# Reading a nanobody interface on GspC

The binder covers a mixed surface on GspC, a type II secretion protein of Escherichia coli. Helices supply much of it, with hydrophobic side chains lying among polar and charged ones, and strands and loops complete the site.

Target sequence: MRQALAKDPQKIFNYIQLTPVRKEGIVGYAVKPGADRSLFDVSGFREGDIAIALNQQDFTDPRAMIALMRQLPSMDSIQLTVLRKGARHDISIALR

Starting binder, a 112-residue nanobody: EVQLVESGGGLVQAGGSLRLSCVASGISSSLDMPAWYRQPPGNERDWVATIVEDATDYADSVKGRFTVSRDNAKNTLYLQMNSLEPEDTATYYCWDITRAIWGQGTLVTVSS

The two are predicted to dock like this:
């Protein structure tokens, strides 16, 4: 898993699937596990989580997702804030 | 089946222009967070440009020369490449976060 991600970091989204949640533009990303659930479970996600921020930058600002796409190859982890039943939870996805 | 298909590549002289297209097809054909990447011969795949809603950003090496745009009605992402340099020679790929797969790419060769 870690070796595959090192070769193709975008494969992370096959393990942690993100789907935009829209109102007037994107307000967050629904988070679902891929076929291999291990990274989803180890990272502490639960079904129904909505990712609302990256590194404290709200996903209503499109710069947050742009930064993720640009920086993914050099990142050691992805730091997300999720909304779960009205409460915020911090989630770290380890890439290395 | 879900596919991203790039087109518009070819051979062009330095200083020239090309317009690349990426069409999303399949059961879910929308482009949510599309981006352009490129892989120069013998090198790793590099990020080129991204568009999220109305916001755009570019790698420093292409800023001012390349423009990313999209047509949501056609589920198509575009890359307008102007003032091409030999260093822009690469296979160009599009990618979208919800699809998480790469197409075959389109080869751009810029001759001096």
């Amino acid at each position: 898993m870690r070796q595959a991600l090192a070769k193709d970091p975008q494969k992370i989204f096959n393990y942690i699937q993100l789907t935009p949640v829209r109102k007037e533009g994107i307000v967050g990303y629904a988070v679902k596990p891929g076929a291999d659930r291990s990274l989803f479970d180890v990272s502490g996600f639960r079904e129904g989580d909505i990712a609302i921020a990256l590194n404290q930058q709200d996903f209503t600002d499109p710069r947050a997702m742009i930064a993720l796409m640009r920086q993914l190859p050099s990142m050691d982890s992805i730091q997300l804030t999720v909304l779960r039943k009205g409460a915020r939870h911090d989630i770290s996805i380890a890439l290395r | 089946e879900v596919q991203l298909v790039e087109s518009g590549g070819g051979l062009v002289q330095a200083g020239g222009s090309l317009r690349l297209s990426c069409v999303a097809s399949g059961i879910s054909s929308s482009l949510d967070m599309p981006a352009w990447y490129r892989q120069p011969p013998g090198n790793e795949r590099d990020w080129v440009a991204t568009i999220v809603e109305d916001a755009t950003d570019y790698a420093d090496s292409v800023k001012g020369r390349f423009t990313v745009s999209r047509d949501n009605a056609k589920n198509t992402l575009y890359l307008q490449m102007n003032s091409l340099e030999p260093e822009d020679t690469a296979t160009y790929y599009c990618w979208d976060i919800t699809r998480a797969i790469w197409g075959q790419g389109t080869l751009v060769t810029v001759s001096s």

All structures and effects here come from computer prediction, and none has been confirmed by experiment. Residues are numbered sequentially along each chain, not by an antibody scheme. Mutations are always in the binder, and each design is built on and compared with the baseline, the best design so far.

## The CDR1 and CDR2 contacts

We begin with Met33→His in CDR1, where methionine rests against the target's Tyr29 and Met65. The predicted effect on binding is a large reduction. No reliable bound arrangement emerges, so there are no new contacts to explain the loss.

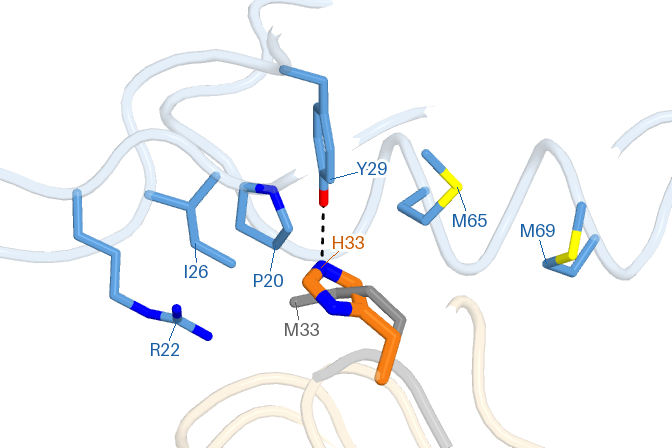
Met33→His near the target's Pro20, Tyr29 and Met65, with the old side chain in gray, the new one in orange and target residues in blue. In every panel, a dashed line is a polar contact in that particular model; the discussion ignores those that don't recur across predictions.

The next design combines Asp32→Leu, Ala55→Val and Asp57→Gln. Asp32 touches the target's Pro20 and forms a salt bridge with Arg22, Ala55 touches Pro62, and Asp57 lies on Ile66 while pairing with Arg70. Predicted affinity falls steeply, and the binder's placement is again uncertain. Removing negative charges that face arginines is a plausible cause, but no single mutation can be blamed.

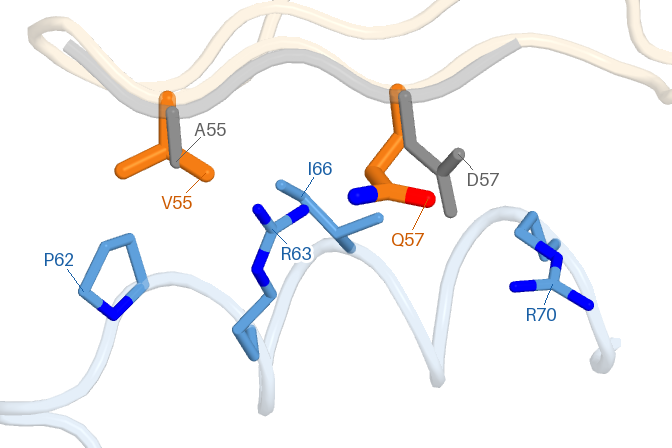
Asp57→Gln and Ala55→Val, laid onto the earlier design's pose, near the target's Pro62, Ile66 and Arg70.

## The aromatic patches at Phe13 and Tyr29

Trp95→Phe alters a CDR3 residue that contacts the target's Gln10, Phe13 and Met69. This variant is predicted to be a stronger binder, and it becomes the baseline. Phe95 retains only the Phe13 contact, and the binder's Thr50 loses Met69. Ring-to-ring packing may be the essential feature here, although the lost contacts do not explain a gain.

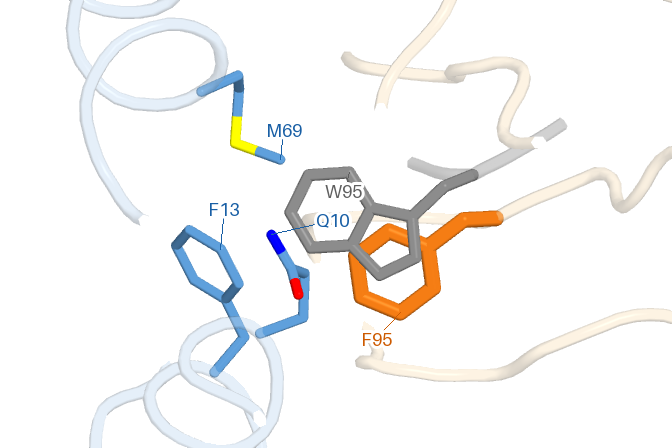
Trp95→Phe with the target's Gln10, Phe13 and Met69.

Met33→His is now made alongside Phe95, again replacing a contact with the target's Tyr29 and Met65. Its computed effect is a large reduction in binding. Histidine packs against Tyr29 and hydrogen-bonds to it but leaves Met65, while the binder's Tyr37 and Trp102 lose their packing on Met69 and Gln10, respectively. In this setting, the new bond apparently does not offset the wider disturbance.

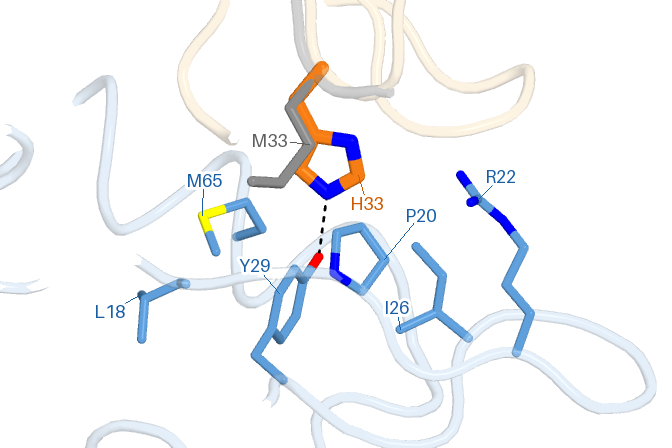
Met33→His with the target's Pro20, Tyr29 and Met65.

## The loops around Pro62 and Pro20

Ala55→Val enlarges the CDR2 side chain that touches the target's Pro62. Predicted affinity holds steady, and the baseline keeps alanine. Valine also reaches Ile66, while the binder's Thr50 replaces Tyr37 against Met69. There seems to be room for a small branched group.

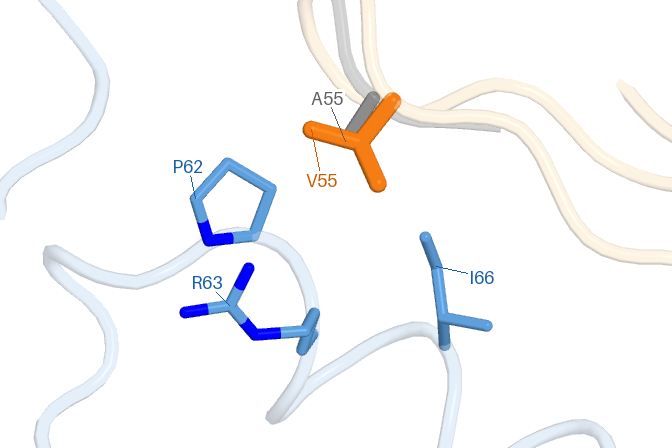
Ala55→Val with the target's Pro62, Arg63 and Ile66.

Thr98→Asn changes a CDR3 residue that only grazes the target from Gln17 to Pro20. The variant is expected to be a much weaker binder. Asparagine brushes nearly the same stretch, and Thr50 again takes over the Met69 contact from Tyr37. These shifts do not explain the loss; perhaps threonine's branched side chain helps shape the loop.

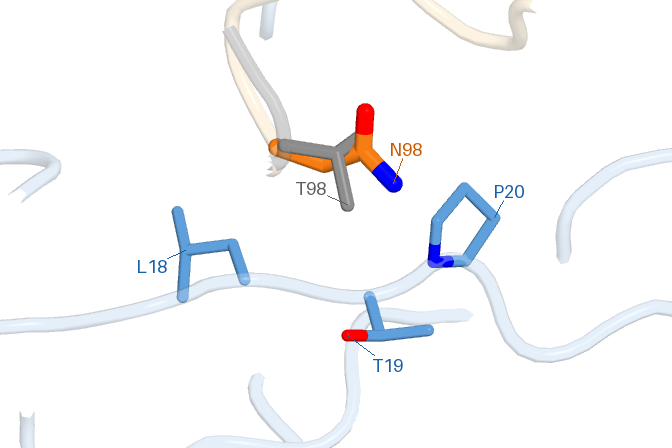
Thr98→Asn with the target's Leu18, Thr19 and Pro20.

Glu53→Gln removes a CDR2 charge from a residue that packs against the target's Ile26 and hydrogen-bonds to its backbone. The modelled effect on binding is a large reduction. Glutamine preserves both interactions and adds contact with Gly25. The charge itself therefore probably matters, since the target's positive Arg22 is nearby.

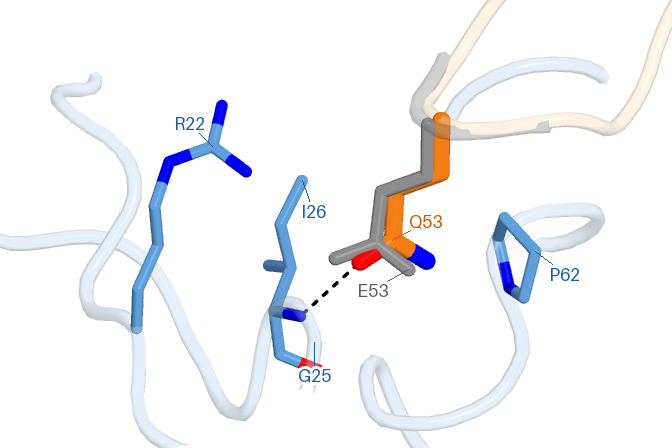
Glu53→Gln with the target's Arg22, Gly25, Ile26 and Pro62.

With Thr98→Tyr, a large ring replaces the threonine that skims the target's Gln17 to Pro20. Predicted affinity drops sharply, and no dependable complex is obtained. Together with the asparagine result, this suggests a need for threonine's compact shape, though no contact shows why.

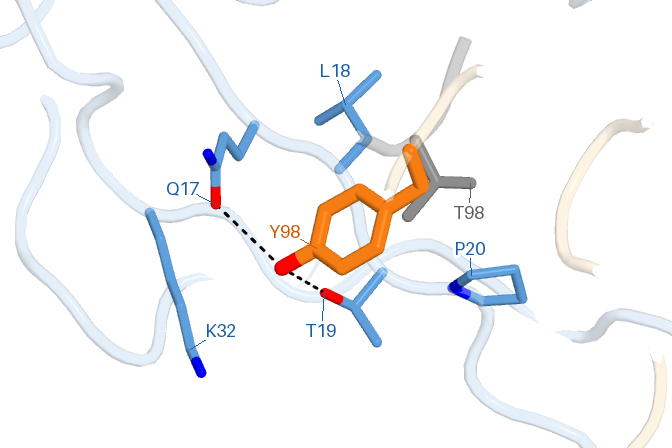
Thr98→Tyr with the target's Gln17, Leu18, Thr19 and Pro20.

## The helical face

Phe95→Leu replaces the ring that meets the target's Phe13. This design is computed to bind far more weakly. Leucine touches Gln10 instead; the binder's Tyr37 loses its Gln10 hydrogen bond and Met69 contact, and Thr50 leaves Ile66. Both phenylalanine and tryptophan reach Phe13, so position 95 probably needs an aromatic face as well as hydrophobicity.

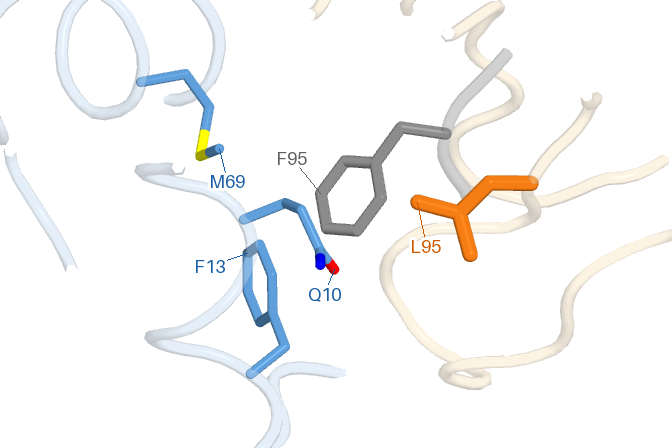
Phe95→Leu with the target's Gln10, Phe13 and Met69.

Tyr58→Phe removes a hydroxyl from a CDR2 residue whose backbone hydrogen-bonds to the target's Arg70. The predicted effect is neutral, and the baseline stands. The backbone bond survives, as it needs no particular side chain, although the binder's Tyr37 loses its bond to Gln10. The hydroxyl at position 58 appears dispensable.

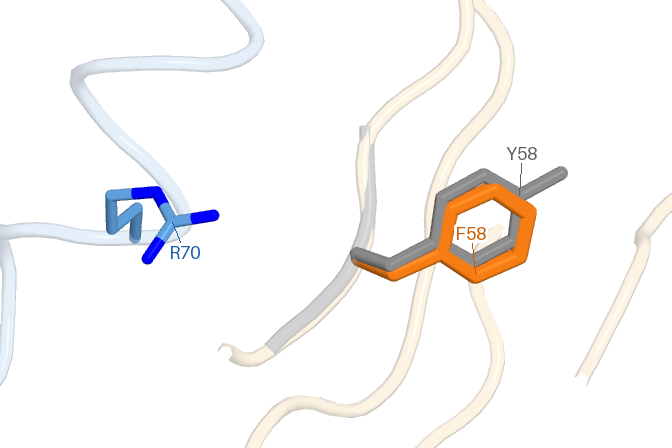
Tyr58→Phe with the target's Arg70.

Glu53→Gln, Phe95→Trp and Thr98→Asn come together next, changing residues that meet the target's Ile26, Phe13 and the stretch around Pro20, respectively. Modelled affinity falls a long way, and the binder finds no convincing position. The mutations at 53 and 98 were each damaging alone, making them likely contributors, but the tryptophan's share is unknown.

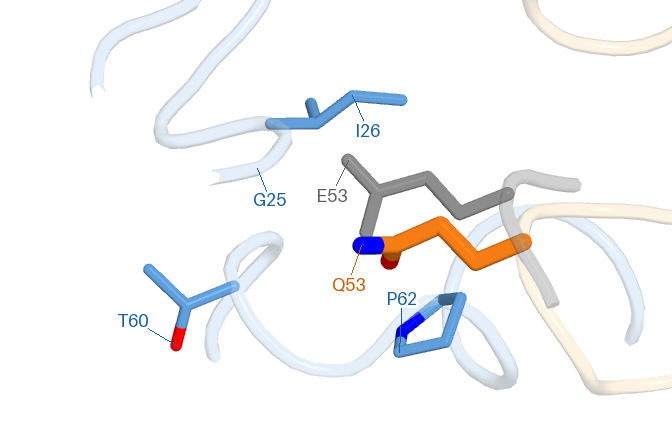
Glu53→Gln, from the combined design, with the target's Gly25, Ile26 and Pro62.

Val52→Leu lengthens a CDR2 side chain seated against the target's Pro62, Met65 and Ile66. The variant is predicted to be a much weaker binder. Leucine keeps those partners and adds Ile26, but the binder's Tyr37 loses its Gln10 bond and Met69 contact, and Trp102 leaves Gln10. The extra bulk may wedge the binder away at the other side of the site.

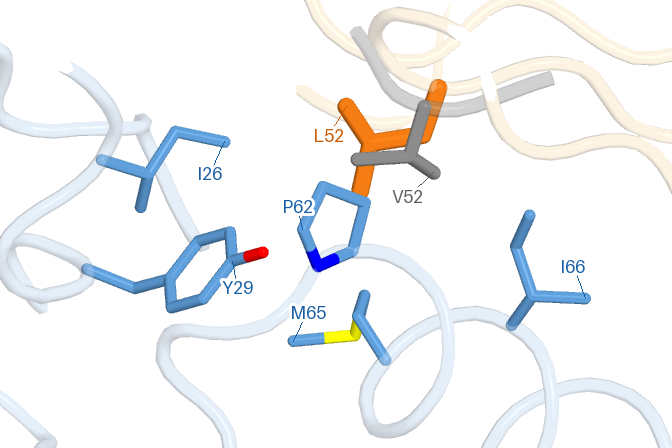
Val52→Leu with the target's Ile26, Pro62, Met65 and Ile66.

Ala55→Leu puts a longer side chain where alanine touches the target's Pro62. Its computed effect is a reduction in binding. Leucine adds Ile66, and elsewhere the binder's Thr50 gains Met69, Thr98 gains Pro20 and the Ala100 backbone bonds to Asn14. However, Asp32 leaves Pro20, and Tyr37 loses its Gln10 bond and Met69 contact. Since valine was tolerated, leucine may be just large enough to shift the fit unfavorably.

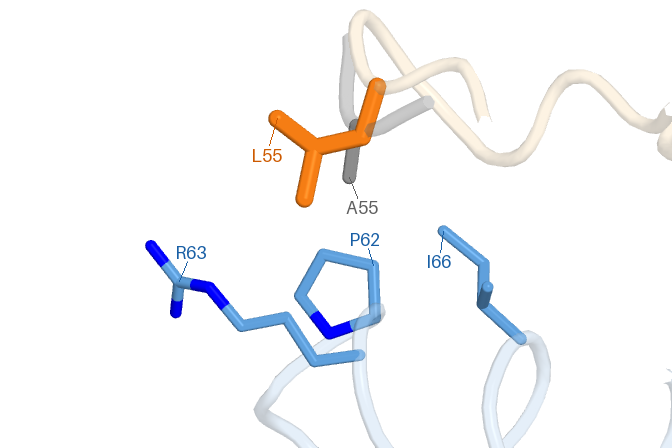
Ala55→Leu with the target's Pro62, Arg63 and Ile66.

## Arg70 and the wider interface

Tyr58→Ser removes the ring from the residue whose backbone bonds to the target's Arg70. Predicted affinity rises, and Ser58 joins Phe95 in the baseline. The backbone bond persists, while the binder's Thr50 loses Ile66. The contacts offer no clear explanation, but with phenylalanine neutral, shedding bulk may be what helps.

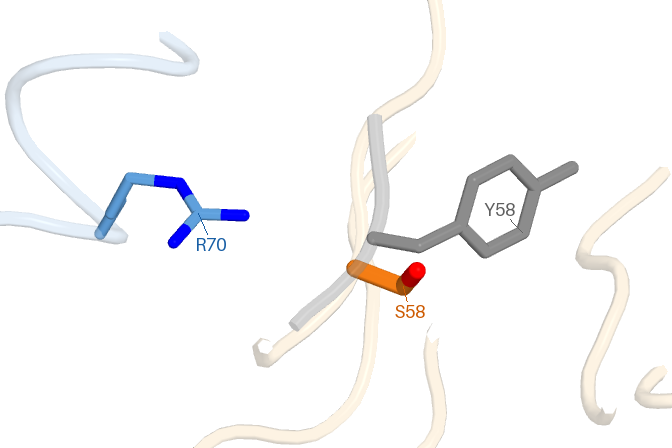
Tyr58→Ser with the target's Arg70.

Now Met33→His, Ala55→Val and Phe95→Trp are combined. In this baseline, Met33 contacts the target's Tyr29 and Met65, Ala55 contacts Pro62 and Arg63, and Phe95 contacts Phe13. The variant is expected to bind more strongly and becomes the baseline.

His33 packs against the target's Pro20 and Tyr29 and hydrogen-bonds to the latter, Val55 adds Ile66, and Trp95 spans Gln10, Phe13 and Met69. The binder's Thr50 gains Met69, Ile97 gains Pro20 and the Ala100 backbone bonds to Asn14, while Asp32 leaves Pro20 and both Tyr37 and Trp47 leave Met69. No mutation earns the credit alone. His33 with Trp95 fared badly in the first design, so Val55, Ser58 or both probably help accommodate the histidine.

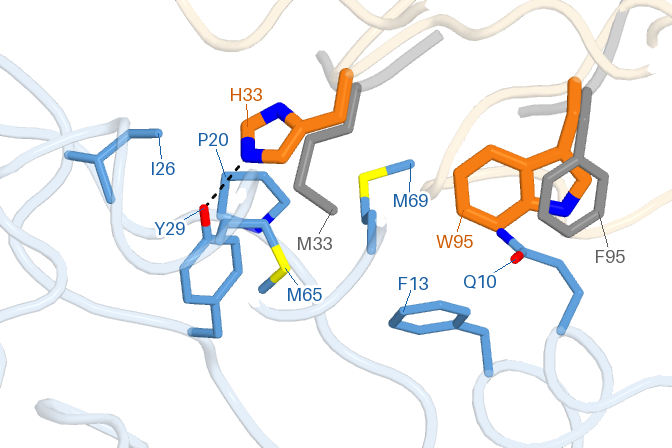
Met33→His and Phe95→Trp with the target's Gln10, Phe13, Pro20, Tyr29 and Met69.

Leu31→Ile, Glu53→Gln and Thr98→Asn are then applied together. Leu31 and Thr98 have no stable target contact here, whereas Glu53 forms a salt bridge with the target's Arg22 and packs against Ile26 and Pro62. The predicted effect on binding is a large reduction.

Gln53 trades the salt bridge for a bond to the Ile26 backbone, Asn98 grazes Leu18 and Pro20, and Ile31 remains without a steady partner. The binder's His33 gains Met65 and Met69 and Val52 gains Met65, but Ile97 loses Pro20 and Ala100 loses its Asn14 bond. The lost salt bridge is a plausible cause, though the mutations cannot be separated.

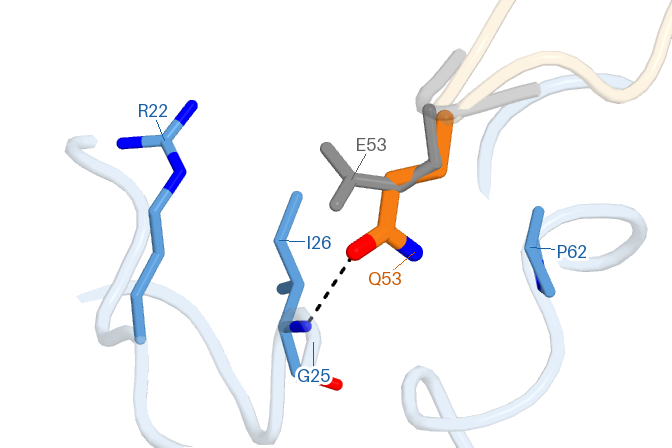
Glu53→Gln with the target's Arg22, Ile26 and Pro62.

## What GspC wants from a binder

The best design overall differs from the start by Met33→His, Ala55→Val and Tyr58→Ser, with position 95 restored to tryptophan. It is predicted to bind far better than the starting nanobody, through a confidently modelled interface.

Final sequence: EVQLVESGGGLVQAGGSLRLSCVASGISSSLDHPAWYRQPPGNERDWVATIVEDVTDSADSVKGRFTVSRDNAKNTLYLQMNSLEPEDTATYYCWDITRAIWGQGTLVTVSS

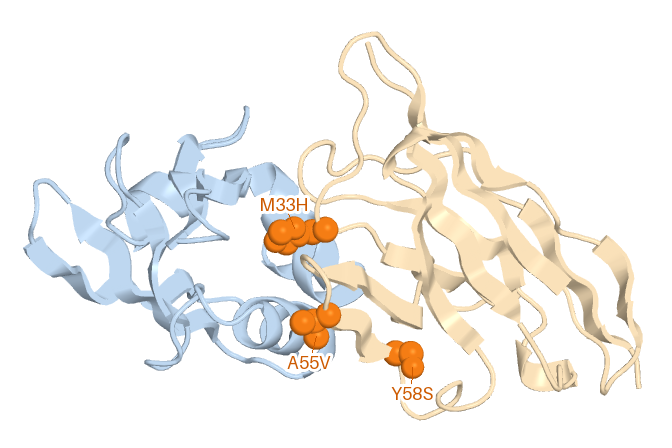
The whole final complex, with the target in pale blue, the binder in pale orange and side chains that differ from the start as orange spheres.

The predictions favor an aromatic residue at binder position 95 against the target's Phe13, supported by Ile97 and Ala100, with Tyr37 and Trp102 meeting Gln10. The target's Pro62 and Ile66 suit compact hydrophobic groups: valine at binder position 52 and alanine or valine at 55.

They also favor negative charges facing the target's arginines, with the binder's Asp32 and Glu53 at Arg22, and Asp57 and Asp60 at Arg70. Of these, only Glu53 was changed alone. Position 58 bonds through its backbone and does best with a small serine. Histidine at 33 suits the target's Tyr29, but is favored only in the design that also carries Val55, Ser58 and Trp95.

The predictions argue against leucine at binder positions 52, 55 or 95, against neutralizing Glu53, and against replacing Thr98 with asparagine or tyrosine, however little it touches the target.